Side-chain changes in an antibody Fv against an ArsR/SmtB family transcription factor

The site on this ArsR/SmtB family transcription factor from the Bacillus cereus group posed a mixed chemical problem. Its helices and loops set acidic side chains among prolines and aliphatic residues, so a binder had to cover nonpolar surface while accommodating nearby charge. All structures and changes in binding reported here were computed, not measured.

Target sequence: MKGKEKKMNTKGSNIKVAIEDLEMIRTLSHPVRMQIAVELTLHTEYHVADLMGILDLPQADVSTALKYLRGKNIVAFRQEGQRRYYRLNNEKIRKIVEILI

Starting Fv: VH: EVKLEESGGGLVQPGGSMKLSCVASRFDLKYYTINWVRQSPEKGLEWVAQIRKISLNYATHYAESVKGRFTISRDDSKSSVYLQMNNLRAEDTGIYYCTGGAFDNWGQGTLVTVSA VL: DIVMTQAAPSVPVTPGESVSISCRSSKSLEDYFYGDALYWFLQRPGQSPQLLIYRATNRLSGVPDRFSGSGSGTAFTLRISRVEAEDVGVYYCMQNKEVPLTFGAGTKLELK

Predicted structure:
């Protein structure tokens, strides 16, 4: 039998990126999702219709991107009547975006 | 739902002036680029003018056929975009639509007739 | 200026048939991030233009899936499978790559 898990340490350092952080990077490798993260770094919050204008995209595209980002806990919203106001909900993402712009 | 509604069309003599309005509802207009597009039997759909959103400094652009005669402007506090049309010609006759930068929302149009 | 060419001014069709409408641009409409800057509209008699396809291949929500867009660069196609009576009207392509924005002359879909 091979040397168990202990020999697997020869594959590099013991420092690993968390799966959540890897998924976060993968999530941002999409133009619309990245641009939403950028806009929410520059401005505290936006309604869906604001982002539609900012991105020049139909509602379905913006809503789908926001739903995906929310599912990854990258954005969150507050409800005010019938309107949802989205904000960035991840400090690592804010820092990454700040480095990139 | 984003909604746009045009008004201000009618009959005008050659050389006359007319001002069209496009009223927006259910969104903050300052984030939106707005276009005027007209339609005539001779030329089909023809883009006329554009006023860009706040992030692009509200820059304006015009079709060559209307440059110098038409002025697009906006008043975000009234959720409105305007098209001032001066020195009108017969070829300016048509239905005038306003539409956003994604082109997924169009008003019903307003008819402009330039006739002696 | 980018010239948009729709070679066929009209296409007669029988309900249930499939049809393709072509559009060519005089300059590449390629956009690396968001898809080619090509838009397809239907205008039914007496109505405003209605967006069907944006960024060359994206069907607008609420548009039937029998409509599809394809192509890239300078050549684009709108396909309508199993044409229905409500599909009659004029189909326009438009470029939004640069000002002035320009439309094709339109292709009229007519029932035989």
């Amino acid at each position: 039998m091979k040397g168990k898990e202990k020999k697997m340490n020869t594959k590099g350092s013991n420092i690993k990126v968390a799966i959540e952080d890897l998924e976060m990077i993968r999530t941002l490798s999409h133009p619309v999702r990245m641009q939403i993260a950028v806009e929410l770094t520059l401005h505290t919050e936006y309604h869906v219709a604001d982002l539609m204008g900012i991105l020049d995209l139909p509602q379905a595209d913006v809503s789908t991107a926001l739903k995906y980002l929310r599912g990854k806990n990258i954005v969150a919203f507050r409800q005010e009547g019938q309107r949802r106001y989205y904000r960035l909900n991840n400090e690592k993402i804010r820092k990454i975006v700040e480095i990139l712009i | 739902e984003v909604k746009l509604e045009e008004s201000g069309g009618g009959l005008v003599q050659p050389g006359g002036s007319m001002k069209l309005s496009c009223v927006a509802s259910r969104f903050d207009l300052k984030y939106y680029t707005i276009n005027w597009v007209r339609q005539s039997p001779e030329k089909g759909l023809e883009w006329v003018a554009q006023i860009r959103k706040i992030s692009l400094n509200y820059a304006t652009h015009y079709a060559e056929s209307v440059k110098g005669r038409f002025t697009i402007s906006r008043d975000d506090s009234k959720s409105s975009v305007y098209l001032q049309m001066n020195n009108l010609r017969a070829e300016d006759t048509g239905i005038y639509y306003c539409t956003g930068g994604a082109f997924d929302n169009w008003g019903q149009g307003t008819l402009v007739t330039v006739s002696a | 200026d980018i010239v948009m060419t729709q070679a066929a001014p009209s296409v007669p069709v029988t309900p249930g048939e499939s049809v393709s409408i072509s559009c060519r641009s005089s300059k590449s409409l390629e956009d690396y991030f968001y898809g080619d800057a090509l838009y397809w509209f239907l205008q039914r008699p007496g109505q405003s233009p209605q967006l069907l396809i944006y960024r060359a291949t994206n069907r607008l929500s609420g548009v039937p899936d029998r409509f599809s867009g394809s192509g890239s660069g300078t050549a684009f196609t709108l396909r309508i499978s199993r044409v229905e009576a409500e599909d009659v009207g004029v189909y326009y392509c438009m470029q939004n790559k640069e000002v002035p924005l320009t439309f094709g002359a339109g292709t009229k879909l007519e029932l035989k």

Numbering ran sequentially along each chain, with no antibody scheme applied. Binder residues are marked heavy or light, and unmarked residues belong to the target.

Step 1. Light S61T added a methyl group to a CDR-L2 serine that only grazed A60. The modeled complex suggested that binding was about the same as for the starting design, which was retained. Threonine also grazed A60, and a backbone hydrogen bond appeared elsewhere, between heavy Y31 and I54. The position was probably too peripheral for so small a change to matter.

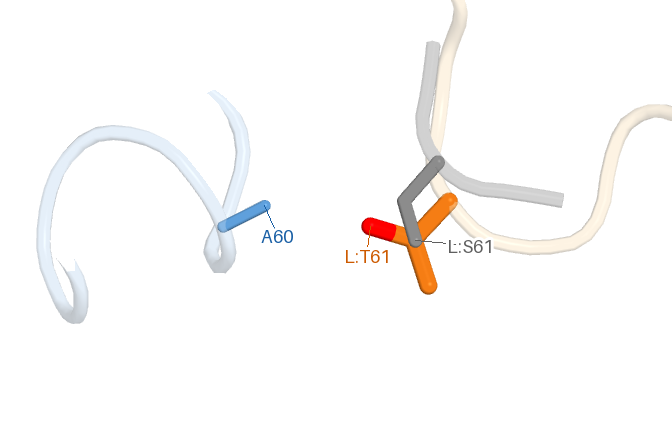
Light S61T beside A60, with the old side chain in gray, the new one in orange and target residues in blue. Throughout, dashed lines are the polar contacts of just the one model drawn; the description keeps to bonds found in a majority of the models.

Step 2. Light L60R placed a long, charged side chain in CDR-L2, where leucine had rested against P58. The variant's predicted affinity decreased, and the change was dropped. Arginine could not be placed with confidence, so its contacts were unknown. A compact hydrocarbon was plausibly the better partner for the nonpolar proline ring.

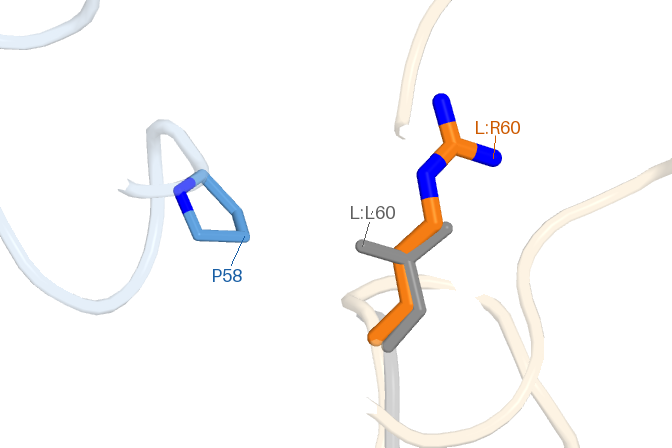
Light L60R near P58.

Step 3. Heavy K53R exchanged a CDR-H2 lysine that formed a salt bridge with D56 and hydrogen bonds to the backbone of G53 and I54. Incorporating it was predicted to boost affinity, and the variant became the best design so far. Arginine kept the salt bridge and the bond to I54, gave up the bond to G53, and packed against I54. Elsewhere, heavy Y31 gained a backbone hydrogen bond with I54, while heavy D104 lost contact with P58. The broad guanidinium group may have helped by adding packing without sacrificing charge.

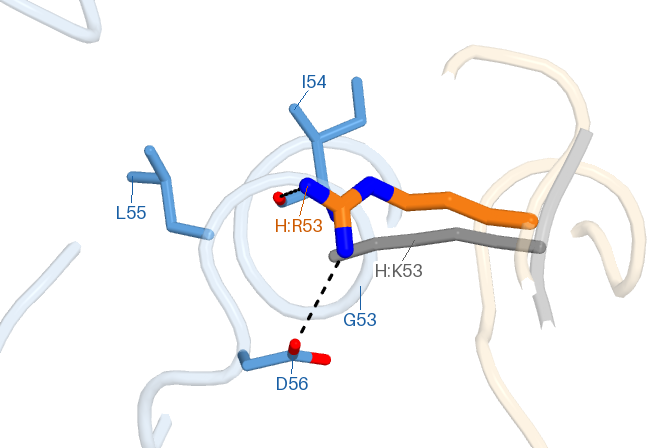
Heavy K53R with G53, I54, L55 and D56.

Step 4. Light Y54R replaced a framework tyrosine that lay against P58 and D61 and hydrogen-bonded to D61. In the computational screen, it was predicted to weaken binding greatly and was discarded. No reliable placement emerged for the arginine. Although a positive charge could in principle pair with D61, it apparently did not make up for the aromatic ring.

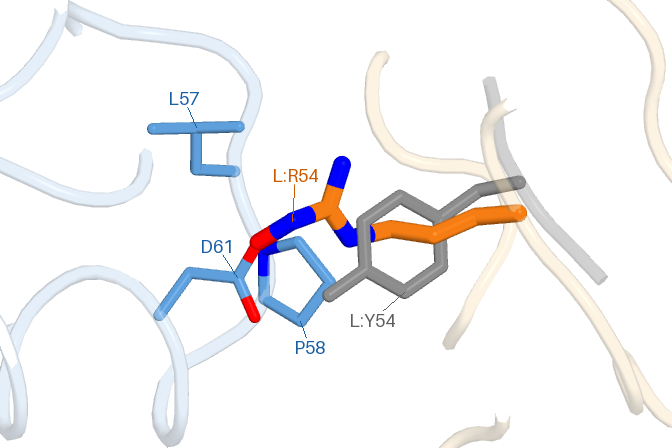
Light Y54R with L57, P58 and D61.

Step 5. Light F33P put proline in CDR-L1, in place of a phenylalanine that packed against P31. With this change, modeled binding improved, and it was carried forward alongside heavy K53R. Proline itself touched P31 only lightly, but light Y34 gained contact with L57 and heavy D104 returned to P58. Because proline restricts the backbone, the benefit may have come from a loop shape that seated the neighboring tyrosine better.

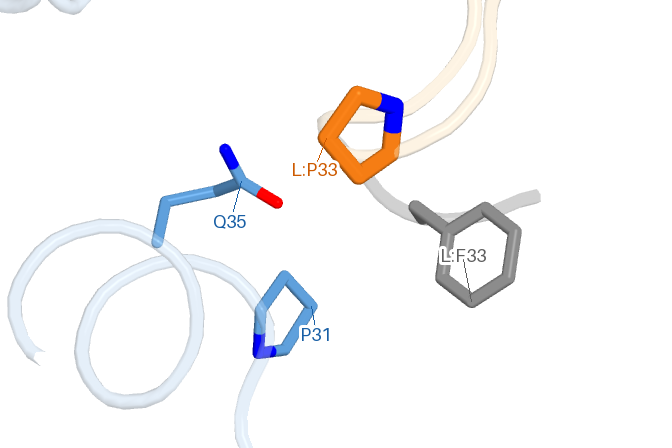
Light F33P with P31 and Q35.

Step 6. Light Y54K substituted a flexible amine for the tyrosine that covered P58 and bonded to D61. Predicted affinity fell sharply relative to the best design so far, so tyrosine stayed. As with arginine, the model gave no dependable position for the new side chain. The two results suggested that charge complementarity with D61 could not replace the tyrosine's fit.

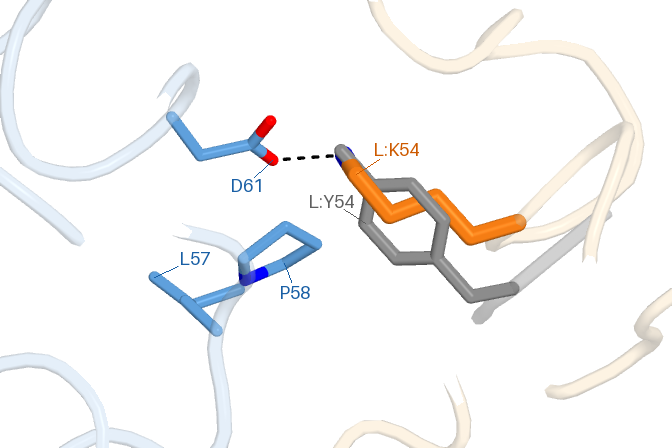
Light Y54K with L57, P58 and D61.

Step 7. Light P33A removed the proline ring, which had made only glancing contact with P31. The modeled complex suggested looser binding than with proline, and the change was not kept. Alanine made no persistent contact with the target. Proline's advantage over phenylalanine was therefore unlikely to reflect small size alone, and its backbone constraint remained a plausible explanation.

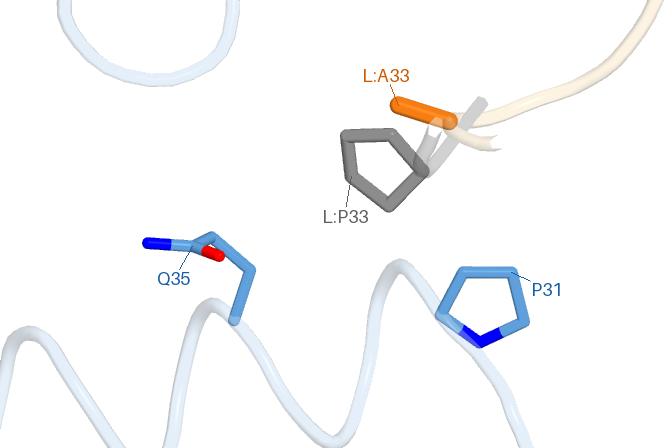
Light P33A with P31 and Q35.

Step 8. Light Y54Q introduced a neutral amide in place of the tyrosine contacting P58 and D61. The variant's computed affinity decreased substantially, and it was set aside. Glutamine still touched P58 and hydrogen-bonded to D61, but no longer packed against D61. Light P33 settled onto P31, whereas light Y34 lost V32 and L57. Keeping the hydrogen bond was thus insufficient, and all three replacements pointed to a need for the broad, rigid ring.

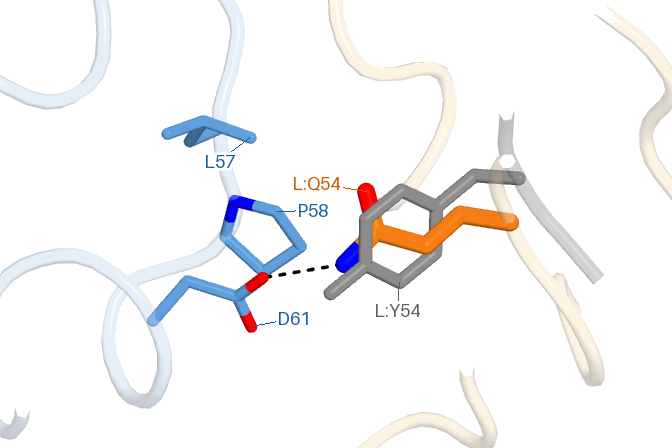
Light Y54Q with L57, P58 and D61.

Step 9. Light Y34T shortened a CDR-L1 tyrosine that, in the best design so far, spanned P31, V32, Q35 and L57. Incorporating it was predicted to reduce affinity severely, and it was rejected. The threonine's placement was uncertain. A short, branched side chain probably could not reach across this largely nonpolar patch.

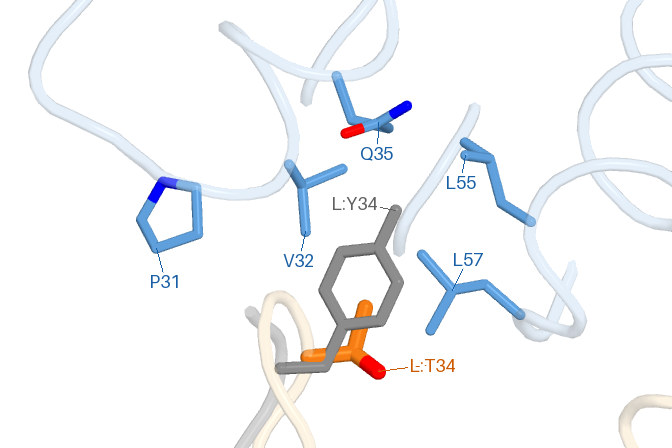
Light Y34T with P31, V32, Q35, L55 and L57.

Step 10. Heavy A102I enlarged a CDR-H3 alanine that sat against D56 and L57. The screen predicted much weaker binding, and alanine was retained. Isoleucine could not be positioned reliably. Branching so close to the backbone may have crowded a spot where the two loops approached closely.

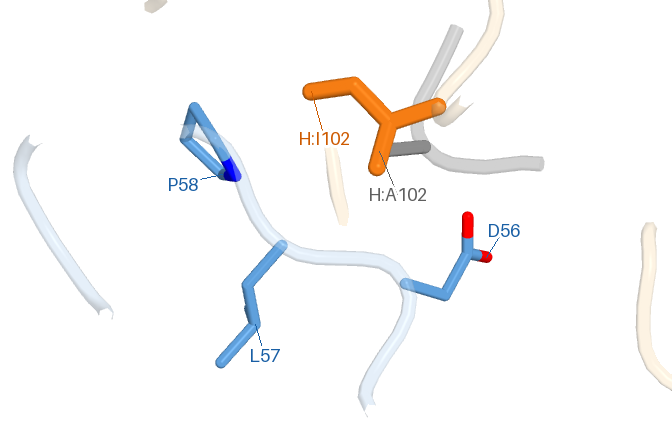
Heavy A102I with D56, L57 and P58.

Step 11. Light Y34M offered a flexible, nonpolar side chain in place of the tyrosine lying across P31, V32, Q35 and L57. When it was introduced, modeled binding weakened, and the variant was not adopted. Methionine kept the contacts with P31, V32 and Q35 but missed L57. Its smaller penalty compared with threonine was consistent with a position that rewarded reach and broad coverage.

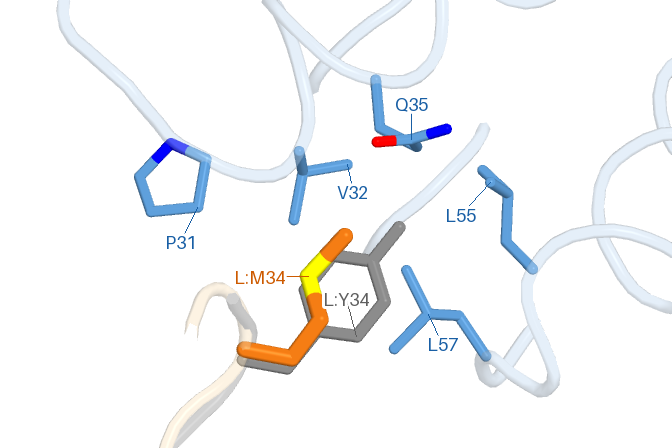
Light Y34M with P31, V32, Q35, L55 and L57.

Step 12. Heavy Y32F removed the hydroxyl from a CDR-H1 tyrosine that hydrogen-bonded to the A49 backbone and packed against A49, M52 and G53. Predicted affinity fell relative to the best design so far, which was left unchanged. Phenylalanine preserved the packing but lacked the hydrogen bond, making that bond the likely source of the difference.

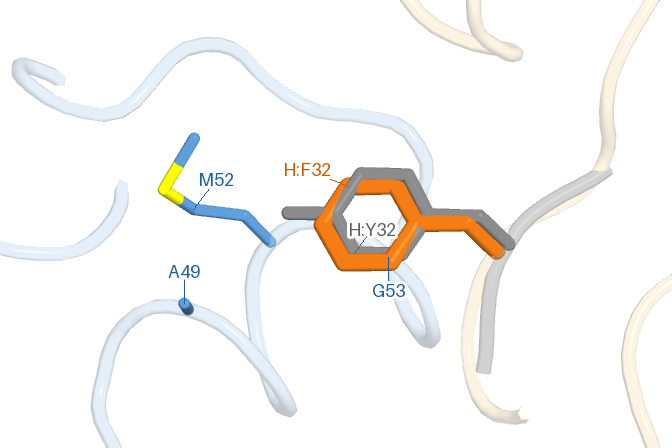
Heavy Y32F with A49, M52 and G53.

Step 13. Heavy R53Y put a neutral aromatic residue where arginine paired with D56, packed against I54 and bonded to its backbone. The modeled complex suggested far looser binding, so arginine stayed. Tyrosine retained only the packing on I54. Heavy D104 lost P58 and light Y34 lost P31, and relief of an unfavorable approach between heavy D28 and D50 did not compensate. The salt bridge and backbone bonding, which lysine and arginine both supplied, appeared to anchor this region.

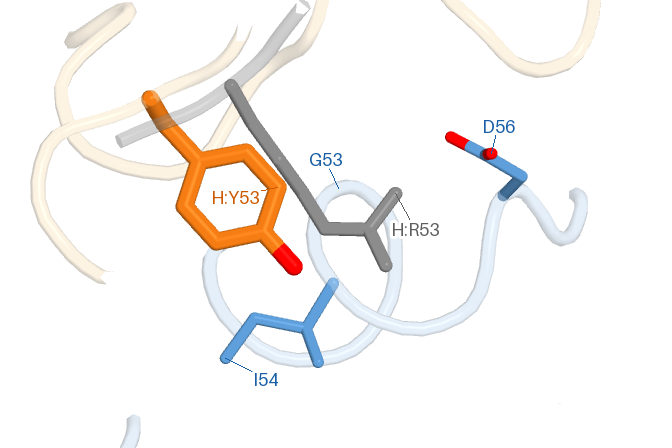
Heavy R53Y with G53, I54 and D56.

Step 14. Heavy Y32W installed a larger ring system in place of the tyrosine that bonded to the A49 backbone and lay against A49, M52 and G53. The variant's predicted affinity increased, and it became the best design so far. Tryptophan kept the hydrogen bond, presumably through its indole NH, and packed against M52 and G53. It reached no new residues, so the contacts did not explain the gain, although the wider ring may have fitted this surface more closely.

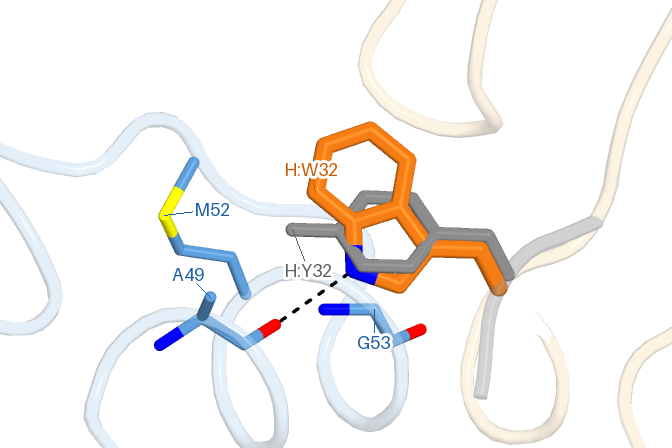
Heavy Y32W with A49, M52 and G53.

Step 15. Heavy D104I made a CDR-H3 aspartate next to P58 hydrophobic. Incorporating it was predicted to reduce affinity sharply, and it was discarded. Isoleucine still packed against P58, and both the heavy A102 backbone and light N96 gained hydrogen bonds to D56, while light Y34 lost P31. These contacts did not readily account for so large a penalty. The aspartate may have supported the conformation of CDR-H3.

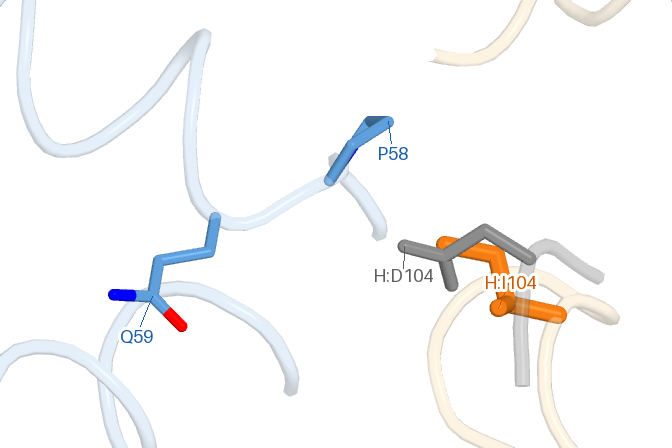
Heavy D104I with P58 and Q59.

Step 16. Heavy A102L placed a longer aliphatic side chain where alanine met D56 and L57. The screen predicted weaker binding, and the change was not kept. Leucine maintained both contacts and also reached P58. Together with the larger penalty for isoleucine, this suggested limited room, with branching tolerated somewhat better farther from the backbone.

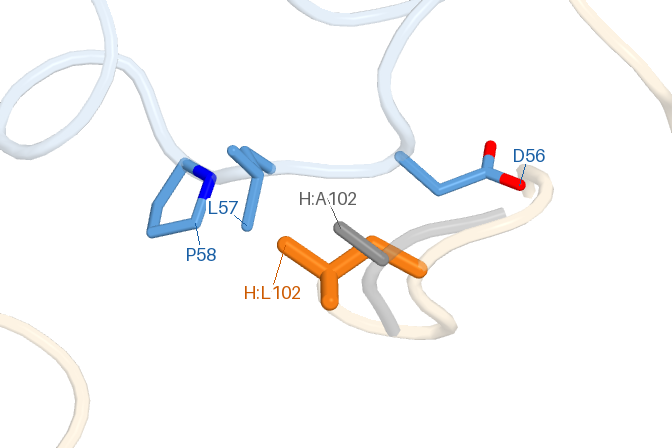
Heavy A102L with D56, L57 and P58.

The best design overall came from step 14 and combined heavy Y32W/K53R with light F33P. It was predicted to bind far better than the starting design, and its interface was modeled with confidence.

Final Fv: VH: EVKLEESGGGLVQPGGSMKLSCVASRFDLKYWTINWVRQSPEKGLEWVAQIRRISLNYATHYAESVKGRFTISRDDSKSSVYLQMNNLRAEDTGIYYCTGGAFDNWGQGTLVTVSA VL: DIVMTQAAPSVPVTPGESVSISCRSSKSLEDYPYGDALYWFLQRPGQSPQLLIYRATNRLSGVPDRFSGSGSGTAFTLRISRVEAEDVGVYYCMQNKEVPLTFGAGTKLELK

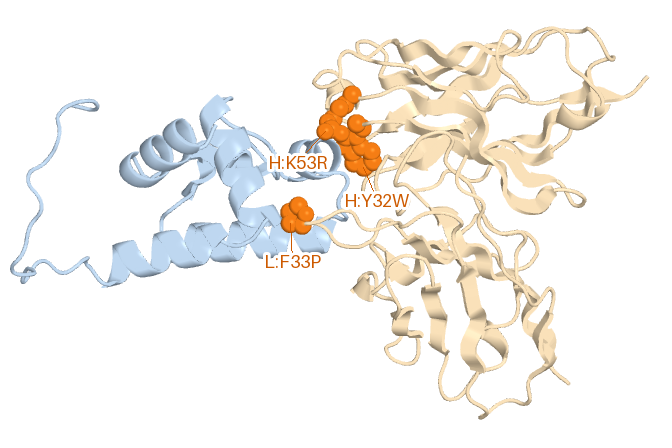
The final complex, with the target in pale blue, the binder in pale orange and side chains that differ from the start as orange spheres.

On the heavy chain, the predictions favored a positive hydrogen-bond donor at position 53 facing I54 and D56, with arginine ahead of lysine. Heavy 32 called for an aromatic residue able to donate to the A49 backbone, with tryptophan ahead of tyrosine. Heavy 102 was best left small, and heavy 104 as aspartate. Heavy Y31 also covered Y46, D50 and I54, but was never varied.

On the light chain, the predictions favored tyrosine at position 54 against P58 and D61, leucine at 60 beside P58, and proline at 33 followed by tyrosine at 34 over the P31 patch. They argued against trading these tyrosines for shorter or flexible side chains, putting positive charge at light 54 or 60, adding bulk at heavy 102, or removing the polar anchors at heavy 32 and 53.